The binder, an antibody Fv, covers a patch of helices and adjoining loop near the C-terminus of its target, a Crp/Fnr family transcriptional regulator. On this surface, lysines and arginines lie among small and aliphatic side chains.

Target sequence: MKEHVEKIRVLIENFDEETLRTLDSITTVLDLKKGELLLQQGEVCRKSYQLVSGVARKFFISEKKEITTEFFFKDDVAISFKSYLYQKPSAEIIECITDVQVEAVDYVSFEQIKRQNPQLMEYDILLTELYNIWLEDRLFDFHVLSAKERYLSLLKKSPEYFHHIKLTHIASYLGISLETLSRIRAKI

Starting design: VH: QVQLLQGGAGLLKPSETLSLTCAVYGGSVSDFVWSWIRQPPGKGLEWIGEINRDGDKYYNPSLESRISISVDTSKNQVFLRVRFVTAADTAVYFCSGAGWSPEEGAVREIWGQGTMVTVSS VL: DIVMTQSPLSLPVTPGEPASISCRSSQSLLDSDGFEFLVWYLQKPGQAPHLLIYLVDDRASGVPGRFSGSGSGTDFTLKISRVEVEDVGVYYCMQFREFSDTFGQGTKLEIK

Folding the sequences together gives this model.
């Protein structure tokens, strides 16, 4: 779970009744099975998906390899941002790696209500700003930390990844081979 | 917290089968990768083999034809068998379990106290 | 098999002095992802070995800060900044880059 999620939850708890009703009016609840896709490669990301339960991942395919860039847990927003904001085909795939329930919100509908509702504008800005910080930290870690340091940092900060996610996906996320990850976990 | 209790016969005649057990208390046998290591009297350590969490087994090639390692999850135990023992198999035999401790943010490795096995001439 | 060679094999030390133990592998322990598969063990008299350092330089749970590991490729070092009486025993390096896992010969640390 990303660190910024708690700050977002607090803000949502303070939404007035009109804001909640408006958001509910454009929100659809979806149930998906393990292996189903929220977003296919080449599809336009027309919706954002807030996870209610389960685990999803975002990845792309390069030279026939899956490269996992992000995992999504309860309260995370699953989205392909470039595709979503520009409304153009996504290079990324979003896959349910467990059974998942999400709250889906359409891009066009959200943009319309956001401009008329200060609390939703504040929510969108805060979500985007905090997510940007998370991305900067991840980019910094890839430049500064060795692969070993990234592995140990993940174990310390987010041990739930190793309880819910296959090692092949974790290895992809860390930028190391499954063989390496399996070996270091088997001996240590 | 997690503790290992080793068992099995310590005195054997040549050609007998060595059977050793490693019982796990305060934790689950399924949470660790298990290794067997031996140490002849006054000598260094020799890796015998291991069994990972998926049940894959890896054995020292010099012993492979004579050994088996297994896990029984219902008994919460790890086993080592060595067939056709000779005097060269006389050693202290250790079981070892390796895992990660989220609470400590560090590697946790637990060892049994060892079982002295003597093969008479 | 990868051969692990330790030096010295015997290391008498006065308490409070530093100690340094060398371990050399016959092949590189570095993999393509940048991990080096070397660990250090201490076997105190009459006890089973216990893990000191994993993956070259990361201390295991409960290991005092006076222990440190370093090195890369084929050459590795375990250092004790100030030896204490309780550090007496035999120190082993071990590789797990390739099966079969192999240990060095051991370095016996004794108090002078």
């Amino acid at each position: 779970m990303k660190e910024h999620v708690e700050k977002i939850r607090v803000l949502i708890e303070n939404f007035d009744e009109e804001t909640l009703r408006t958001l509910d009016s454009i929100t659809t609840v979806l149930d998906l099975k393990k292996g189903e896709l929220l977003l296919q490669q080449g599809e336009v990301c027309r919706k954002s998906y807030q996870l209610v339960s389960g685990v999803a991942r975002k990845f792309f395919i390069s030279e026939k390899k899956e490269i996992t860039t992000e995992f999504f847990f309860k309260d995370d927003v699953a989205i392909s941002f470039k595709s979503y904001l520009y409304q153009k085909p996504s290079a990324e795939i979003i896959e349910c790696i467990t059974d998942v329930q999400v709250e889906a919100v359409d891009y066009v509908s959200f943009e319309q209500i956001k401009r008329q509702n200060p609390q939703l504008m504040e929510y969108d800005i805060l979500l985007t700003e905090l997510y940007n910080i998370w991305l900067e930290d991840r980019l910094f870690d890839f430049h500064v930390l060795s692969a070993k340091e990234r592995y140990l940092s993940l174990l310390k900060k987010s041990p739930e990844y190793f309880h819910h996610i296959k090692l092949t996906h974790i290895a992809s996320y860390l930028g190391i081979s499954l063989e390496t990850l399996s070996r270091i976990r088997a001996k240590i | 917290q997690v503790q290992l209790l080793q068992g099995g016969a310590g005195l054997l005649k040549p050609s007998e089968t060595l059977s050793l057990t490693c019982a796990v208390y305060g934790g689950s046998v399924s949470d660790f990768v298990w290794s067997w290591i031996r140490q002849p009297p006054g000598k260094g350590l020799e890796w015998i083999g291991e069994i990972n969490r998926d049940g894959d087994k890896y054995y020292n090639p010099s012993l492979e034809s004579r050994i088996s390692i297994s896990v029984d999850t219902s008994k919460n135990q790890v086993f080592l068998r060595v067939r056709f023992v000779t005097a060269a198999d006389t050693a202290v035999y250790f079981c070892s379990g390796a895992g990660w401790s989220p609470e400590e943010g560090a590697v946790r490795e637990i060892w049994g106290q060892g079982t002295m096995v003597t093969v008479s001439s | 098999d990868i051969v692990m060679t330790q030096s010295p094999l015997s290391l008498p030390v006065t308490p409070g002095e530093p100690a340094s133990i060398s371990c050399r592998s016959s092949q590189s322990l570095l993999d393509s992802d940048g991990f080096e598969f070397l660990v250090w063990y201490l076997q105190k008299p009459g006890q089973a070995p216990h893990l000191l350092i994993y993956l070259v330089d990361d201390r295991a749970s409960g290991v005092p800060g006076r222990f440190s590991g370093s090195g890369s490729g084929t050459d590795f070092t375990l250092k004790i900044s100030r030896v204490e009486v309780e550090d007496v025993g035999v120190y082993y390096c071990m590789q797990f880059r390739e099966f079969s896992d192999t240990f060095g010969q051991g370095t016996k640390l004794e108090i002078k």

Every structure and outcome here is computed, and none is measured in a laboratory. Binder residues carry H: or L: for the heavy or light chain, target residues have no prefix, and numbering runs sequentially along each chain. Each design is built on the current lead, the best so far, and compared with it.

## Design 1: L:Phe35 and L:Asp101

L:p.Phe35Tyr/L:p.Asp101Val changes two light-chain loops. In CDR-L1, L:Phe35 nestles among Ala147, Lys148, Ile176, Thr180 and Ile184; in CDR-L3, L:Asp101 forms salt bridges with Arg183 and Lys187. The model suggests that the pair leaves affinity far lower than before. No reliable pose emerges. Burying a hydroxyl or removing a countercharge could each be responsible.

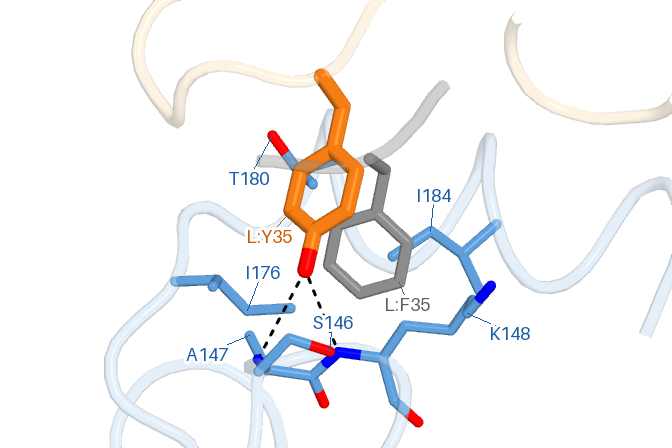
L:p.Phe35Tyr near Ala147, Ile176 and Ile184, with the old side chain gray, the new one orange and target residues blue. These views use one predicted model apiece and draw its polar contacts as dashes; the text counts only contacts that most of the models share.

## Design 2: L:Phe35

L:p.Phe35Ile replaces the ring in that same hollow with a branched aliphatic group. This binder is predicted to engage the target about as tightly as the current lead, which stays. Isoleucine loses Ile176 but keeps the other neighbors, suggesting that nonpolar bulk is enough here without aromaticity.

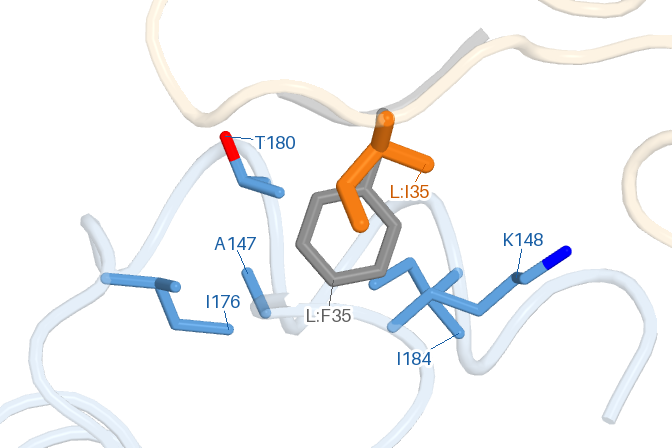
L:p.Phe35Ile with Ala147, Lys148, Ile176, Thr180 and Ile184.

## Design 3: L:Phe37 and L:Leu55

In L:p.Phe37Leu/L:p.Leu55Gln, the original phenylalanine lies against Arg183 and Ile184, while the CDR-L2 leucine touches Lys148 and hydrogen-bonds to it through its own backbone. In the calculation, the pair hurts binding severely, and the binder cannot be placed with confidence. A smaller side chain at one site and a more polar one at the other may both weaken nonpolar packing.

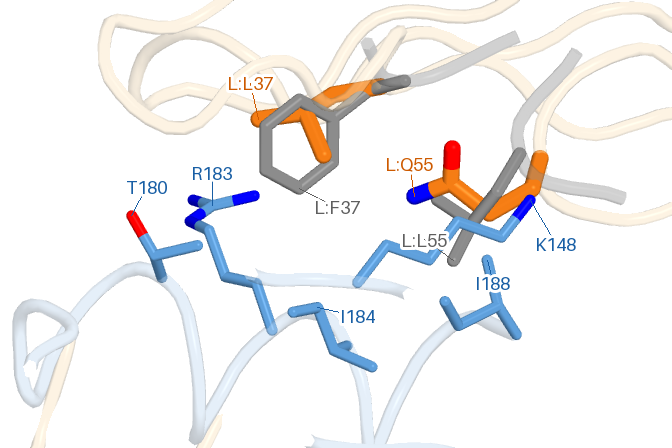
L:p.Phe37Leu/L:p.Leu55Gln with Lys148, Arg183 and Ile184.

## Design 4: L:Phe35 and L:Asp57

L:p.Phe35Met/L:p.Asp57Leu alters the ring beside Ala147 and Ile184 and an aspartate that pairs with Lys148. Predicted binding remains comparable, and the lead is unchanged. Methionine reaches the same residues as isoleucine, whereas L:Leu57 only grazes Lys148. The salt bridge seems dispensable, perhaps because neighboring L:Asp58 also pairs with that lysine.

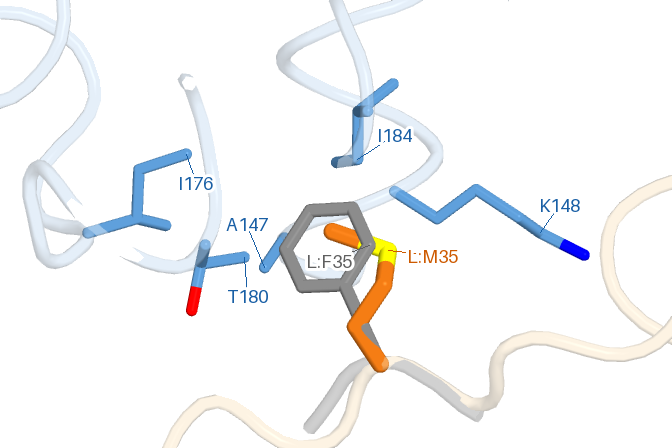
L:p.Phe35Met with Ala147, Lys148, Thr180 and Ile184.

## Design 5: L:Asp58

L:p.Asp58Val removes CDR-L2's other salt bridge to Lys148. After this mutation the binder is predicted to bind more tightly, and it becomes the current lead. Valine rests against Leu152, and elsewhere H:Val33 gains contact with Lys187. With L:Asp57 still balancing the lysine, covering a leucine is plausibly worth more than a second charge pair.

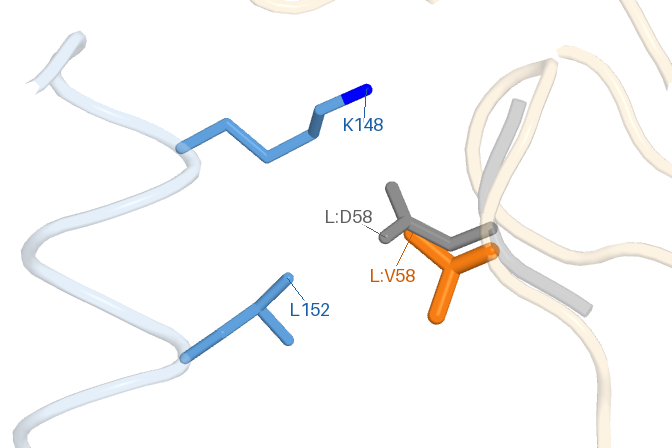
L:p.Asp58Val with Lys148 and Leu152.

## Design 6: H:Gly99 and H:Trp100

H:p.Gly99Val/H:p.Trp100Tyr changes CDR-H3. The glycine just brushes Ile188; the tryptophan lies against Leu155 and Lys156 and hydrogen-bonds to the Leu155 backbone. The model suggests higher affinity, so both mutations are carried forward.

Tyrosine keeps both neighbors without the hydrogen bond, and valine makes no lasting target contact. L:Leu55 now reaches Ile188 and L:Met94 reaches Lys187, while H:Arg53 loses a bond to the Ile188 backbone. The binder may sit slightly differently, but neither mutation can be credited alone.

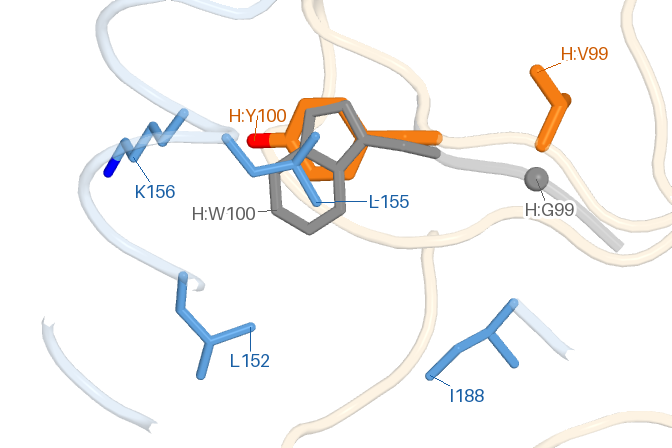
H:p.Gly99Val/H:p.Trp100Tyr with Leu155, Lys156 and Ile188.

## Design 7: L:Phe99

L:p.Phe99Val shrinks a CDR-L3 side chain that leans on Arg183. The resulting binder is expected to hold the target about as tightly as the current lead, and does not replace it. Valine scarcely reaches the arginine, while H:Tyr58 picks up Ala186. The ring appears inessential, possibly because L:Phe37 and L:Phe96 also flank Arg183.

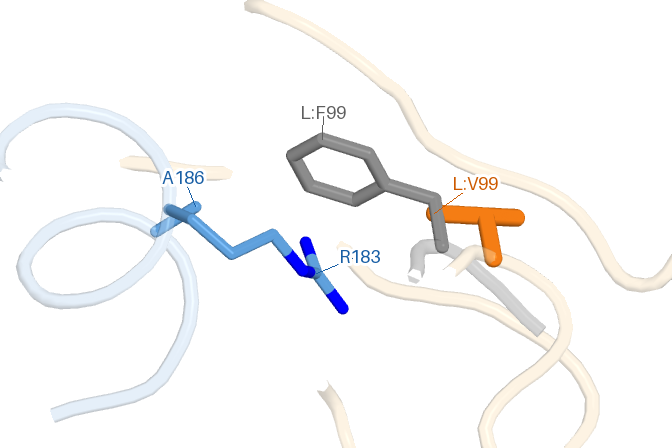
L:p.Phe99Val with Arg183 and Ala186.

## Design 8: H:Val33 and L:Phe96

H:p.Val33Ala/L:p.Phe96Tyr involves both chains. The CDR-H1 valine touches Ala186 and Lys187; the CDR-L3 phenylalanine lies along Arg183 and Lys187, with its backbone hydrogen-bonded to Arg183. Together the mutations greatly harm modelled binding.

Tyrosine preserves the ring's contacts, but alanine only skims the target. H:Arg53 regains its bond to Ile188, while H:Asn52 loses Ala186, L:Leu55 no longer rests against Lys148 and L:Met94 loses Lys187. A gap left by alanine, an awkward hydroxyl, or both could loosen the fit.

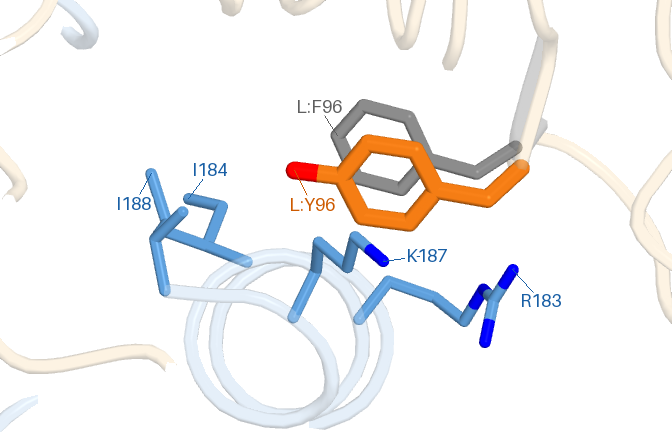
L:p.Phe96Tyr with Arg183, Ile184 and Lys187.

## Design 9: L:Asp33 and L:Arg97

L:p.Asp33Ile/L:p.Arg97Phe replaces two charged residues. L:Asp33 sits against Ile176 and Thr180, hydrogen-bonding to Thr180 and to both the side chain and backbone of Ser177; L:Arg97 has only marginal contact with Arg183. Predicted binding deteriorates sharply, leaving no trustworthy pose. Isoleucine cannot make those hydrogen bonds, which is the likelier cause, although the phenylalanine may contribute.

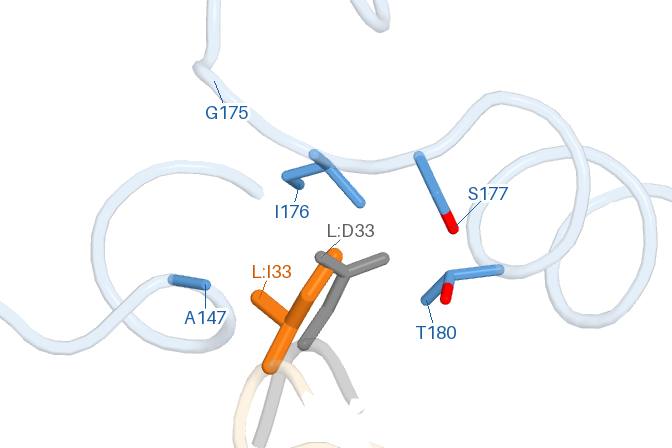
L:p.Asp33Ile with Ile176, Ser177 and Thr180.

## Design 10: L:Phe37 and L:Phe99

L:p.Phe37Val/L:p.Phe99Gly removes two rings from around Arg183, the first of which also touches Ile184. The binder is now predicted to bind far more loosely. L:Val37 has no stable target contact, and L:Gly99 hardly meets Arg183. Since L:Phe99 tolerates valine, and both designs that shrink L:Phe37 fare badly, suspicion falls on the latter. Glycine could also unsettle CDR-L3.

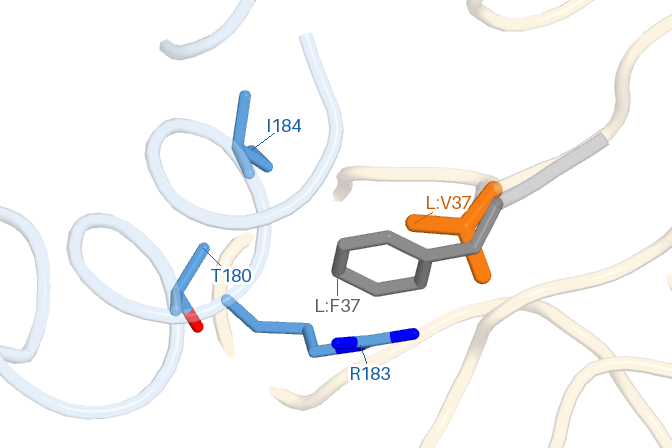
L:p.Phe37Val with Thr180, Arg183 and Ile184.

## Design 11: H:Arg53 and L:Phe96

H:p.Arg53Pro/L:p.Phe96Tyr again adds a hydroxyl to the ring beside Arg183 and Lys187. It also replaces a CDR-H2 arginine that bonds to the Arg185 backbone while lying near that residue's positive charge. The model suggests much lower affinity.

Tyrosine again keeps its contacts, but proline makes no persistent ones. H:Val33 and H:Glu50 lose Lys187, and H:Asn52 loses Ala186. Proline may distort the loop, though the tyrosine, shared with design 8, remains suspect.

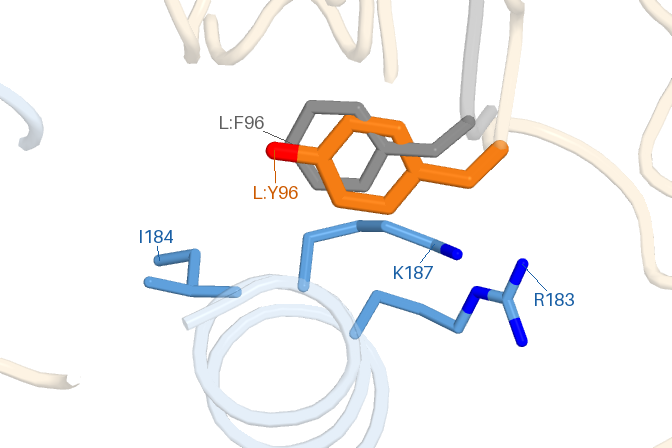
L:p.Phe96Tyr with Arg183, Ile184 and Lys187.

## Design 12: H:Val33 and H:Glu50

H:p.Val33Trp/H:p.Glu50Trp replaces the valine beside Ala186 and Lys187 and a CDR-H2 glutamate that forms salt bridges with Arg183 and Lys187. This binder is predicted to engage the target less tightly than the current lead.

Both tryptophans touch Ala186, and H:Trp33 also meets Arg185, but neither reaches Lys187. H:Asn52 loses Ala186, H:Arg53 loses its bond to Arg185, and Arg183 parts from L:Asp101 and approaches the like charge of L:Arg97. The two large rings probably crowd the site.

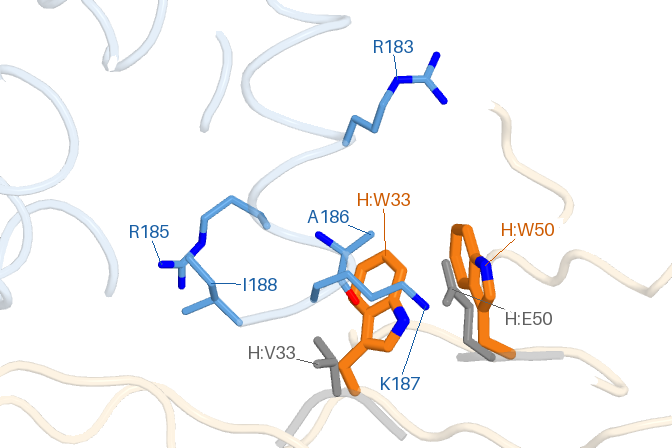
H:p.Val33Trp/H:p.Glu50Trp with Arg183, Arg185, Ala186 and Lys187.

## Design 13: L:Phe35

L:p.Phe35Pro returns to the ring in the hollow by Ala147 and Ile184, which in the current lead also touches Tyr151. The mutation badly hurts computed binding, and no dependable pose is found. Unlike isoleucine or methionine, proline has little reach and constrains the backbone, so it may leave the hollow empty and bend CDR-L1.

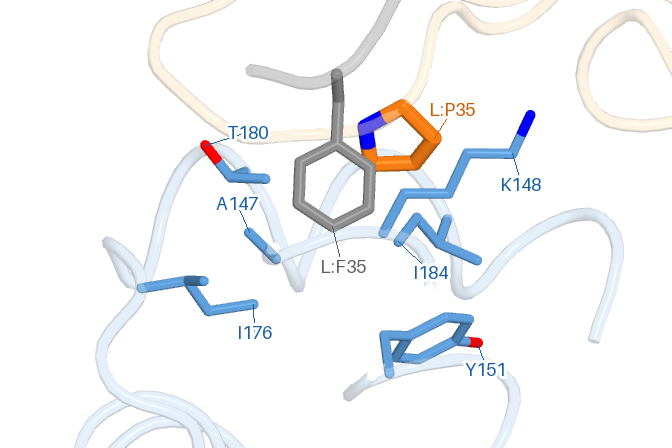
L:p.Phe35Pro with Ala147, Tyr151, Ile176 and Ile184.

## Design 14: H:Tyr100 and L:Glu98

H:p.Tyr100Phe/L:p.Glu98Phe changes the tyrosine against Leu155 and Lys156 and a glutamate at the fringe of Arg183. Modelled binding stays comparable, so the lead stands. H:Phe100 keeps both neighbors, and L:Phe98 remains peripheral. The ring at H:100 evidently makes these contacts without needing a hydroxyl.

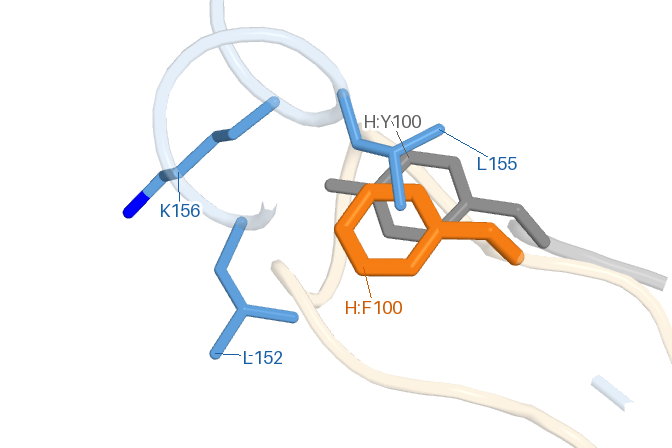
H:p.Tyr100Phe with Leu152, Leu155 and Lys156.

## Design 15: H:Glu50 and H:Ser101

H:p.Glu50Asn/H:p.Ser101Asp replaces the glutamate paired with Arg183 and Lys187, along with a CDR-H3 serine that has no regular target contact. After these mutations the binder is expected to bind more tightly, and both enter the current lead.

Asparagine hydrogen-bonds to the Ala186 backbone, and H:Tyr58 takes over contact with Ala186 from H:Asn52. H:Arg53 loses its bond to Arg185. A short, neutral side chain may fit here better than glutamate or tryptophan. H:Asp101 stays off the target, but could act through loop shape or overall charge, so the credit cannot be divided.

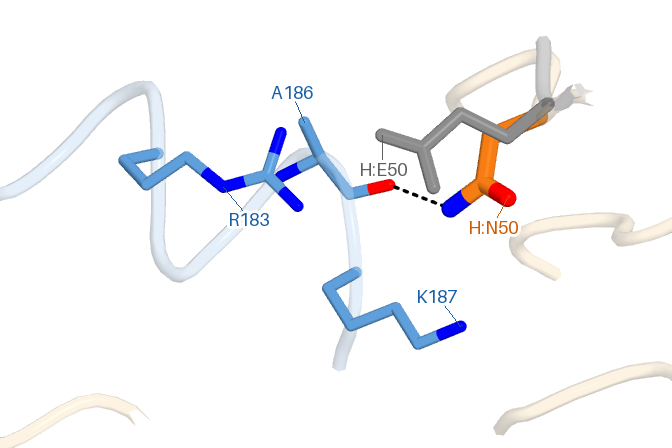
H:p.Glu50Asn with Arg183, Ala186 and Lys187.

## Design 16: H:Val33

H:p.Val33Tyr enlarges the side chain touching Ala186 and Lys187. The model suggests that affinity falls far below that of the current lead. Like tryptophan, tyrosine contacts Arg185 and Ala186 but misses Lys187, and both H:Asn50 and H:Tyr58 lose their hold on Ala186. The ring seems too large, pushing its neighbors away from the target.

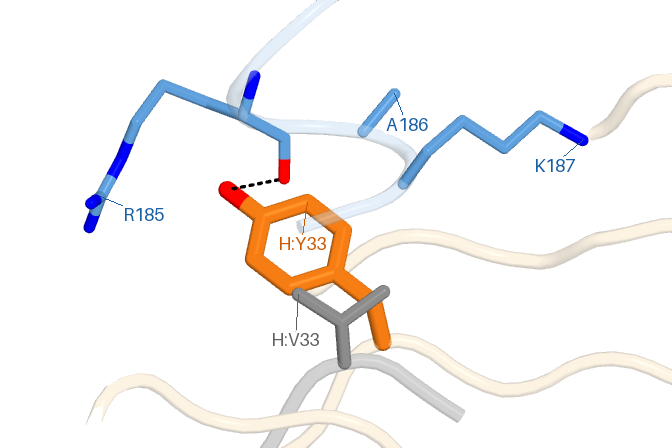
H:p.Val33Tyr with Arg185, Ala186 and Lys187.

## Design 17: H:Val33 and H:Val107

H:p.Val33Asp/H:p.Val107Ile puts a charge in place of the valine beside Ala186 and Lys187, and lengthens a CDR-H3 valine that lightly touches Ile188. This binder is expected to engage the target much less tightly. Isoleucine makes fuller contact with Ile188, but aspartate only brushes Arg185 and Ile188, and L:Met94 loses Lys187. The aspartate is the likelier cause, since it gives up nonpolar contact without gaining a salt bridge.

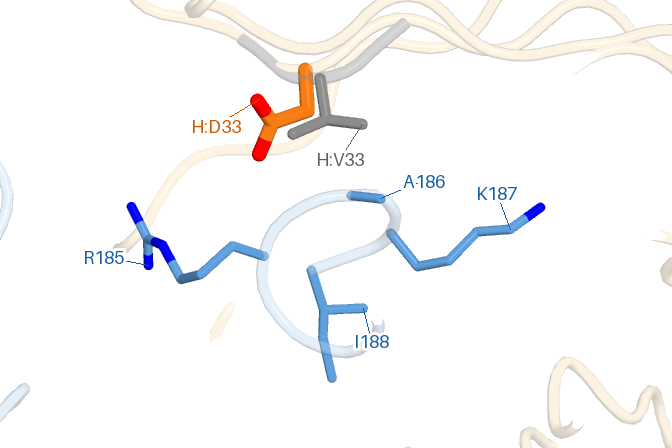
H:p.Val33Asp with Arg185, Ala186, Lys187 and Ile188.

## The resulting binder and its interface

The best overall is design 15, which carries H:p.Glu50Asn/H:p.Gly99Val/H:p.Trp100Tyr/H:p.Ser101Asp/L:p.Asp58Val. It is predicted to bind far better than the starting design, with a confidently modelled interface.

Final design: VH: QVQLLQGGAGLLKPSETLSLTCAVYGGSVSDFVWSWIRQPPGKGLEWIGNINRDGDKYYNPSLESRISISVDTSKNQVFLRVRFVTAADTAVYFCSGAVYDPEEGAVREIWGQGTMVTVSS VL: DIVMTQSPLSLPVTPGEPASISCRSSQSLLDSDGFEFLVWYLQKPGQAPHLLIYLVDVRASGVPGRFSGSGSGTDFTLKISRVEVEDVGVYYCMQFREFSDTFGQGTKLEIK

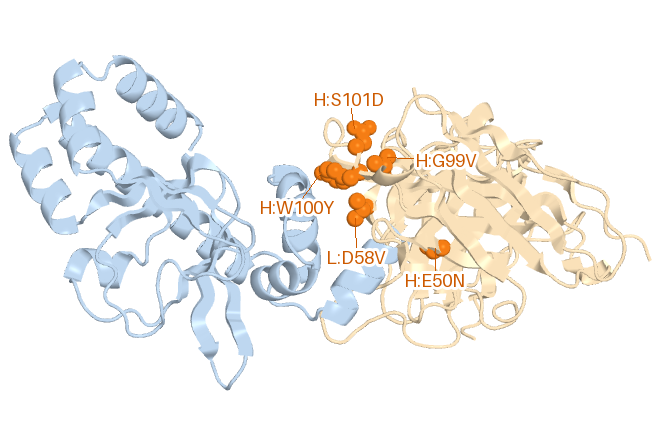
The whole final complex, with the target pale blue, the binder pale orange and side chains that differ from the start as orange spheres.

The predictions favor a nonpolar side chain with enough reach at L:35 to fill the hollow among Ala147, Lys148, Thr180 and Ile184: phenylalanine, isoleucine or methionine, but not proline. They favor valine at H:33, against Ala186 and Lys187, where smaller, aromatic and charged replacements all accompany losses, although only tyrosine is tested alone. Paired mutations give more tentative support to keeping phenylalanine at L:37 and L:96 around Arg183, aspartate at L:33 for Ser177 and Thr180, and aspartate at L:101 for Lys187. Tyrosine or phenylalanine at H:100 suits Leu155 and Lys156.

Although this surface is basic, the predictions do not reward every salt bridge. They prefer valine to aspartate at L:58, near Leu152, and the best design has asparagine at H:50, bonding to the Ala186 backbone. They argue against bulky rings at H:33, proline in the contact loops, and stripping several rings from around Arg183 at once.